Nanobody variants against a bacterial MarR family regulator

A leucine projects from a strand of this bacterial MarR family transcriptional regulator, in a site that also includes a short loop and a helical surface bearing arginine and lysine. The binder is a 122-residue nanobody, numbered sequentially along its chain rather than by an antibody scheme. All structures here are computed predictions, and the outcomes come from scoring their interfaces, not from measurement.

Target: MKNAKQSRCVIGIKGQTPDPDYPVDIWFDSLKSVANVLSKENQELLKVIAEQQPQSVTELAALTGRAVSNVSRTLKTLGKYSLVEMQSTKTMLRPTVIHQEFLVVVNNDK

Starting nanobody: QVQLVETGGGLVQPGGSLRLSCTASGYTFKDSVSNWVRQAPGKGLEWLSGIFDDGDTTYYVDSVKGRFTISRDNAKNTLYLQMNSLQPDDTAVYFCARDAGDDFEPEAMDYWGQGTQVTVSS

Computed backbone of the complex, before any changes:
Amino acid sequence: MKNAKQSRCVIGIKGQTPDPDYPVDIWFDSLKSVANVLSKENQELLKVIAEQQPQSVTELAALTGRAVSNVSRTLKTLGKYSLVEMQSTKTMLRPTVIHQEFLVVVNNDK
Amino acid sequence: QVQLVETGGGLVQPGGSLRLSCTASGYTFKDSVSNWVRQAPGKGLEWLSGIFDDGDTTYYVDSVKGRFTISRDNAKNTLYLQMNSLQPDDTAVYFCARDAGDDFEPEAMDYWGQGTQVTVSS
């Protein structure tokens, strides 16, 4: 992988042959699971986290107009895939993102 | 009526261990996010750890990561906190709390236990 986007996340599909030019950062079970996890709504959530840097789950919910429990459960899912990290403060738990750019590599090669 | 009862506190030496338990009744424990929160003498509430209803996703404040382990047994309606490598500044009253908002913030926790005292002293 060239240095064009150092924070770029390369997503691979489990069971496919890795491309040595695109070392995989995160493995998904299927392309369908990528689409479900990186839905438009979840991409918007990640963008809000990166740009507005909410200090709590409740603030993130307010910024996005979503129910707090829905946001909390979505953050749990995104954390499972290492797309979000939950960082502690002294009094609160806040979400952070590492990546703003994603490259999905699909290799139907034998 | 909703009830949360903490047990397992006591006096320990620095470096020691304690296991706290919290028994829940009067609500569907298995459907709720649960938390441990502590209050040291003269200090405000400090959230320590939370656990989702399925038991697999847990969060910790940095000061207790690697030393404390939250867990739950939904069949027994019980929340646990294993505390290792205890130090004097861990001295506090420890509470379990139900998190109605699933947000891991003490302001949104609607039911609290009475607390159990943990004292770490030579």
């Amino acid at each position: 992988m060239k240095n064009a986007k150092q924070s770029r996340c390369v997503i691979g599909i489990k069971g496919q042959t890795p491309d040595p030019d695109y070392p995989v950062d995160i493995w998904f079970d299927s392309l369908k699971s990528v689409a479900n996890v990186l839905s438009k709504e979840n991409q918007e959530l990640l963008k809000v986290i990166a740009e507005q840097q909410p200090q709590s789950v409740t603030e993130l919910a307010a910024l996005t107009g979503r129910a707090v429990s829905n946001v909390s459960r979505t953050l749990k899912t995104l954390g499972k895939y290492s797309l979000v990290e939950m960082q502690s403060t002294k009094t609160m738990l806040r979400p952070t993102v590492i990546h703003q750019e994603f490259l999905v590599v699909v290799n139907n090669d034998k | 009526q909703v009830q949360l009862v903490e047990t397992g506190g006591g006096l320990v030496q620095p470096g020691g261990s304690l296991r706290l338990s919290c028994t829940a009744s009067g609500y569907t424990f298995k459907d709720s996010v649960s938390n441990w929160v502590r209050q040291a003498p003269g200090k405000g509430l400090e959230w320590l750890s939370g656990i989702f209803d399925d038991g697999d996703t847990t969060y910790y404040v940095d000061s207790v990561k690697g030393r404390f382990t939250i867990s739950r047994d939904n069949a027994k309606n019980t929340l646990y906190l294993q505390m290792n490598s205890l130090q004097p500044d861990d001295t506090a009253v420890y509470f379990c709390a139900r998190d109605a908002g699933d947000d891991f913030e003490p302001e949104a926790m609607d039911y609290w236990g009475q607390g159990t005292q943990v004292t770490v002293s030579s």

That leucine, target L93, meets the binder's W47, Y59 and F104. Acidic binder residues pair with target R73 and K76, while CDR3 hydrogen-bonds to target S56, T58 and S72. Each variant is made from the current lead, initially this design, and compared with it.

1. D53I+F104L is far inferior by the score. In the lead, D53 of CDR2 forms a salt bridge with target R73, and F104 of CDR3 rests against target L93. The variant removes both a charge and a ring and cannot be placed reliably, so neither loss can be singled out.

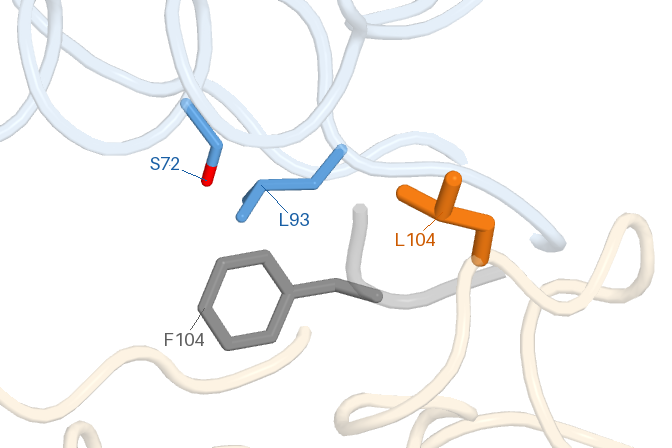
F104L overlaid on the lead's pose, with the old side chain gray, the new one orange, and target S72 and L93 blue. Dashes in these pictures mark polar contacts in a single prediction; the text follows the consensus of the predictions, so the two can differ.

2. With T57K+F104V, the modelled interaction gets much weaker. T57 of CDR2 lies against target K76, so lysine might bring charge repulsion, while valine may fall short of target L93. There is no dependable pose to check either idea.

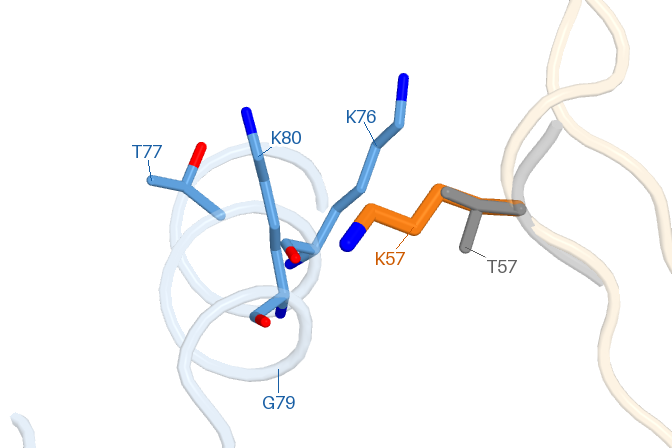
T57K overlaid on the lead's pose, near target K76, T77 and K80.

3. Y59I is predicted to be very damaging. This CDR2 tyrosine covers target M86 and L93, and the isoleucine variant has no convincing placement. Hydrophobicity alone seems insufficient without the ring's reach and flat face.

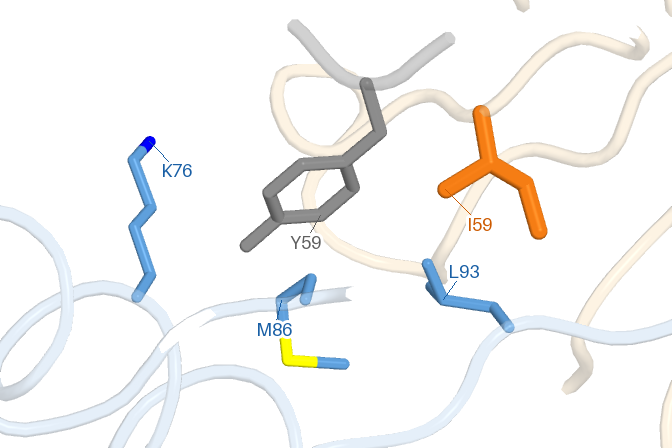
Y59I beside target K76, M86 and L93.

4. V33L, in CDR1, is markedly inferior by the score. Valine only grazes target R73, yet with leucine the complex becomes uncertain. So marginal a contact does not explain the result.

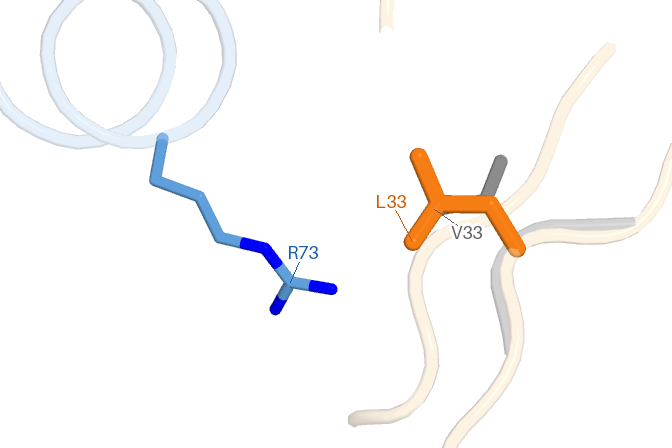
V33L overlaid on the lead's pose, next to target R73.

5. D54W+P106I is predicted to be advantageous and becomes the current lead. In CDR2, W54 gives up the aspartate's salt bridge to target K76 and finds no lasting partner. In CDR3, proline only brushed target T91, whereas I106 sits against it and makes a backbone hydrogen bond, plausibly because isoleucine has the amide hydrogen that proline lacks. Framework W47 gains contact with target S88 and T91 and a backbone bond to K90, although binder D62 loses a hydrogen bond to target S88. The contacts point toward I106, but neither mutation is tested alone.

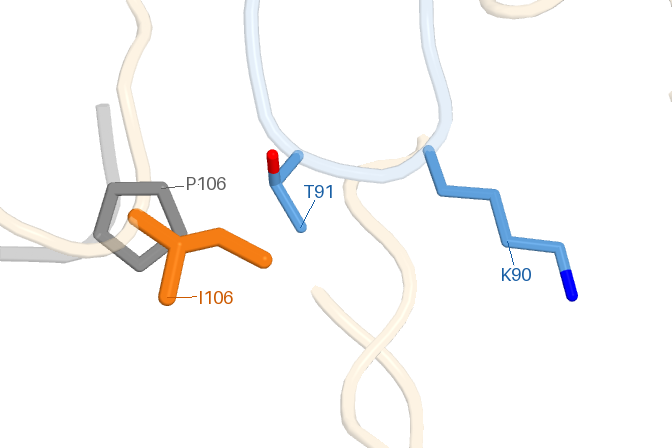
P106I with target K90 and T91.

6. D102G+E105D makes the modelled interaction far weaker. In the lead's CDR3, D102 touches target S69, hydrogen-bonds through its backbone to S72 and pairs with R73, while E105 reaches target T58 and M92. One acid is removed and the other shortened, and no trustworthy pose remains to show which matters.

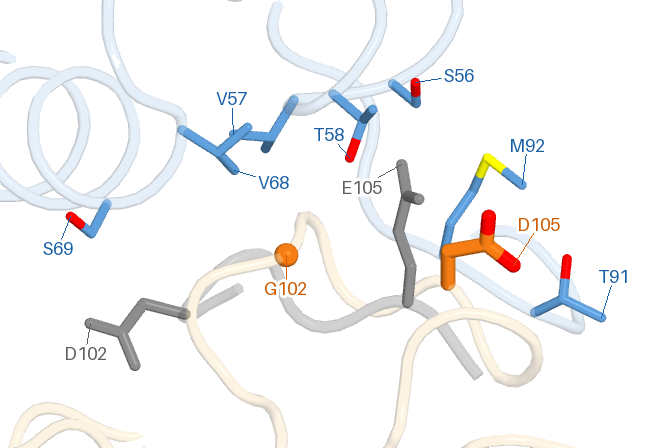
D102G+E105D overlaid on the lead's pose, among target residues including T58, S69 and M92.

7. D103S+F104G is predicted to be severely damaging. D103 of CDR3 contacts target V57 and V68 and hydrogen-bonds to T58, while F104 leans on target L93. The variant's placement is unreliable; glycine may both empty the ring's space and loosen the loop.

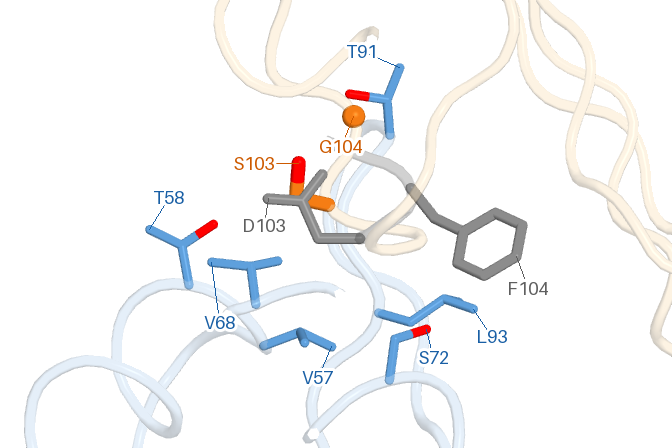
D103S+F104G facing target V57, T58, V68 and L93.

8. D103S alone is far superior by the score and is carried forward. Serine only skims target V57, T58 and V68, but its neighbors engage more fully: F104 forms a backbone hydrogen bond with target L93, and E105 bonds to the backbone of target V57 and T58. A small neutral residue probably suits the two valines better than a carboxylate and lets the loop settle. This also implicates F104G in the previous variant's decline.

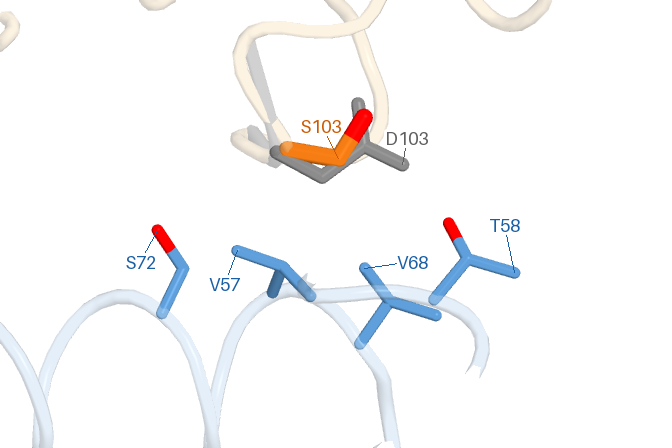
D103S with target V57, T58, V68 and S72.

9. I106V is predicted to be tolerated, scoring about the same, and the lead keeps isoleucine. Valine, also beta-branched, preserves the contact and backbone bond with target T91. The backbone bond between binder F104 and target L93 disappears, suggesting that it is not decisive by itself.

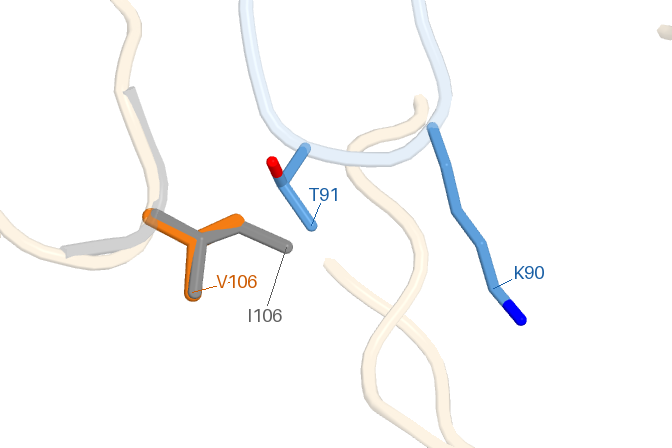
I106V beside target K90 and T91.

10. For D56Q+F104N, the modelled interaction weakens sharply. In the lead, D56 of CDR2 lies along target K76 and forms a salt bridge with it, and F104 meets target L93. Neutralizing the acid and putting a polar amide beside leucine could both hurt, but the new contacts cannot be assigned.

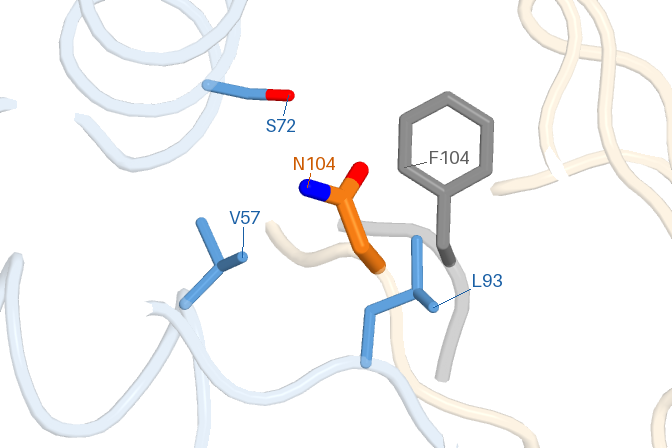
F104N overlaid on the lead's pose, near target V57, S72 and L93.

11. F104Y is much inferior by the score. Tyrosine retains both the packing and the backbone bond with target L93, although binder D56 loses its packing against target K76. The contacts hardly explain so large a drop; perhaps the added hydroxyl is poorly accommodated.

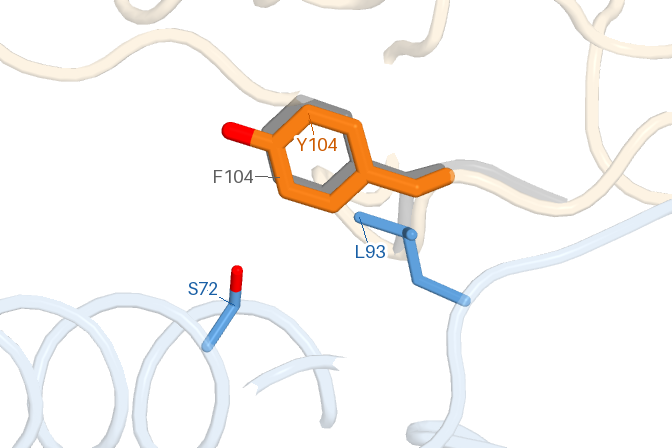
F104Y with target S72 and L93.

12. I106H is predicted to be highly damaging. Isoleucine holds target T91 through side chain and backbone, whereas the histidine variant has no well-defined pose. Since valine serves about as well as isoleucine, this position appears to prefer a compact aliphatic group to a polar ring.

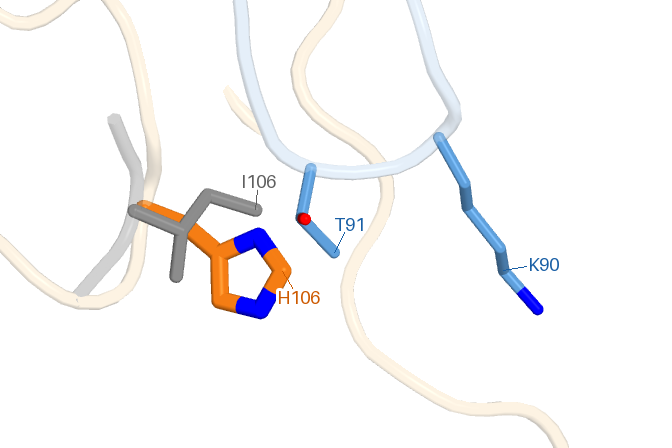
I106H overlaid on the lead's pose, beside target K90 and T91.

13. G101Y leaves the modelled interaction essentially unchanged and is not kept. This CDR3 glycine scarcely reaches target V68 and S69, while tyrosine lies against V68. There seems to be room for a ring, but no net reward.

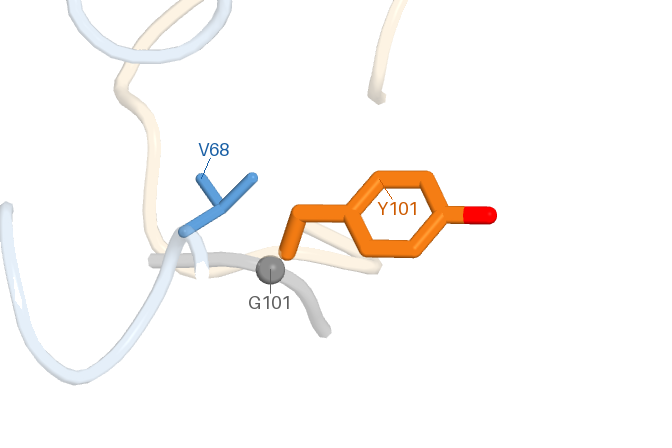
G101Y next to target V68.

14. F104W+E105L is greatly inferior by the score. Leucine cannot reproduce the hydrogen bonds from E105 to the target's T58 side chain and V57 and T58 backbone, and tryptophan may be too bulky beside target L93. Either could account for the failure to find a reliable pose.

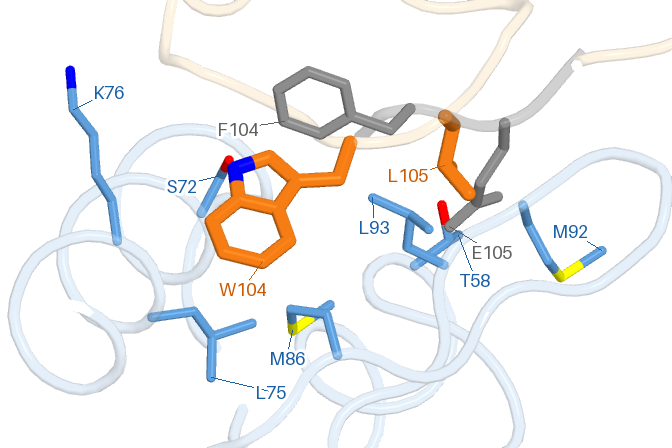
F104W+E105L among target residues including T58, M92 and L93.

15. With Y59R+G101T, the modelled interaction gets far weaker. Arginine brings a charge to where tyrosine covered target M86 and L93, and the complex is no longer predicted with confidence. Position 101, with little contact as glycine, tolerates tyrosine, so Y59R is the likelier cause, though threonine could strain the loop.

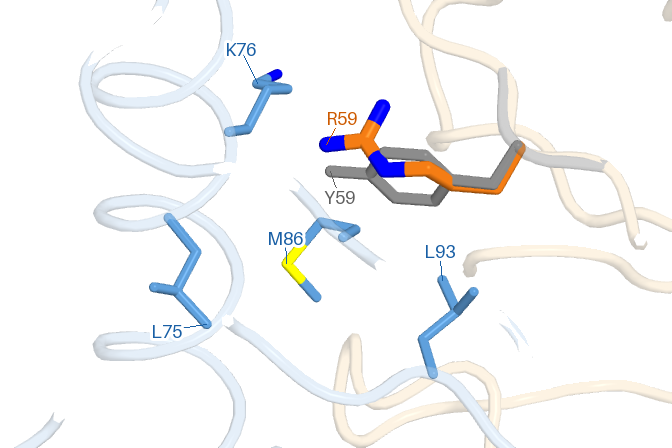
Y59R overlaid on the lead's pose, near target K76, M86 and L93.

16. Y59T is predicted to be strongly damaging. The ring over target M86 and L93 is gone, and no credible placement emerges. Together with the isoleucine and arginine variants, this suggests that the patch favors a broad aromatic side chain.

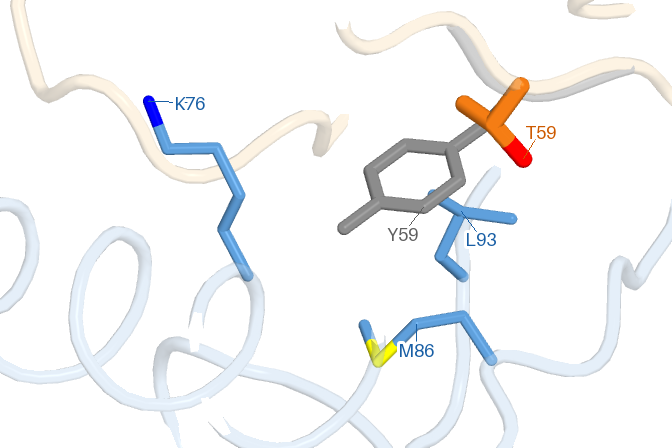
Y59T overlaid on the lead's pose, beside target K76, M86 and L93.

17. A100P+D102G is superior by the score and becomes the current lead. CDR3 position 100 makes no persistent target contact as either residue. G102 keeps the backbone bond to target S72 but gives up the contact with S69 and the salt bridge with R73. Binder E105 gains packing against target T58, while binder F52 loses it against target R73. Proline and glycine may reshape the loop together, though their contributions are not separated. Since D102G is acceptable here, E105D becomes the stronger suspect in variant 6, albeit in a different background.

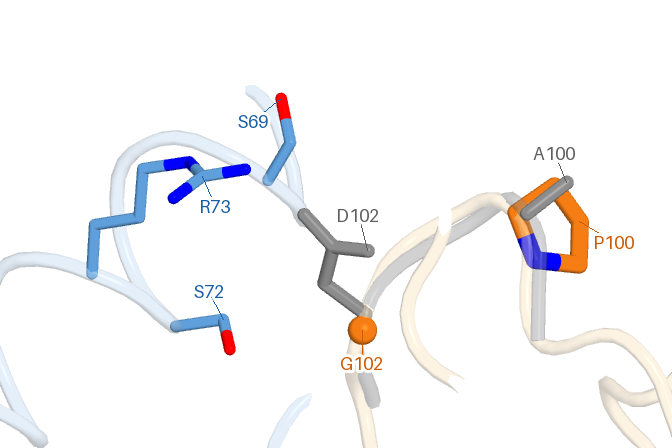
A100P+D102G with target S69, S72 and R73.

The best design overall is variant 17, which carries D54W+A100P+D102G+D103S+P106I. Its interface is confidently predicted, and it is far superior to the start by the score.

Final nanobody: QVQLVETGGGLVQPGGSLRLSCTASGYTFKDSVSNWVRQAPGKGLEWLSGIFDWGDTTYYVDSVKGRFTISRDNAKNTLYLQMNSLQPDDTAVYFCARDPGGSFEIEAMDYWGQGTQVTVSS

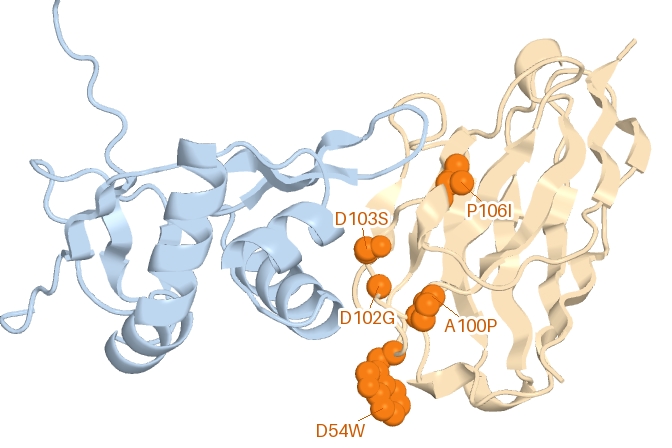
The final complex, with the target pale blue, the binder pale orange and the side chains that differ from the start as orange spheres.

The predictions favor a binder that surrounds target L93 with aromatic residues: phenylalanine at 104, tyrosine at 59, and framework W47, which is never varied. They also favor a CDR3 with glutamate at 105 to hydrogen-bond with target V57 and T58, a small neutral serine at 103, and isoleucine or valine at 106 against target T91. Proline at 100 and glycine at 102 help as a pair.

Binder D53 and D56 supply salt bridges to target R73 and K76, though neither is tested alone, and the acids at 54 and 102 prove dispensable in the combinations kept. The changes to avoid are removing the ring at 59, replacing F104 even with tyrosine, enlarging V33 to leucine, placing histidine at 106 and, probably, shortening or neutralizing E105.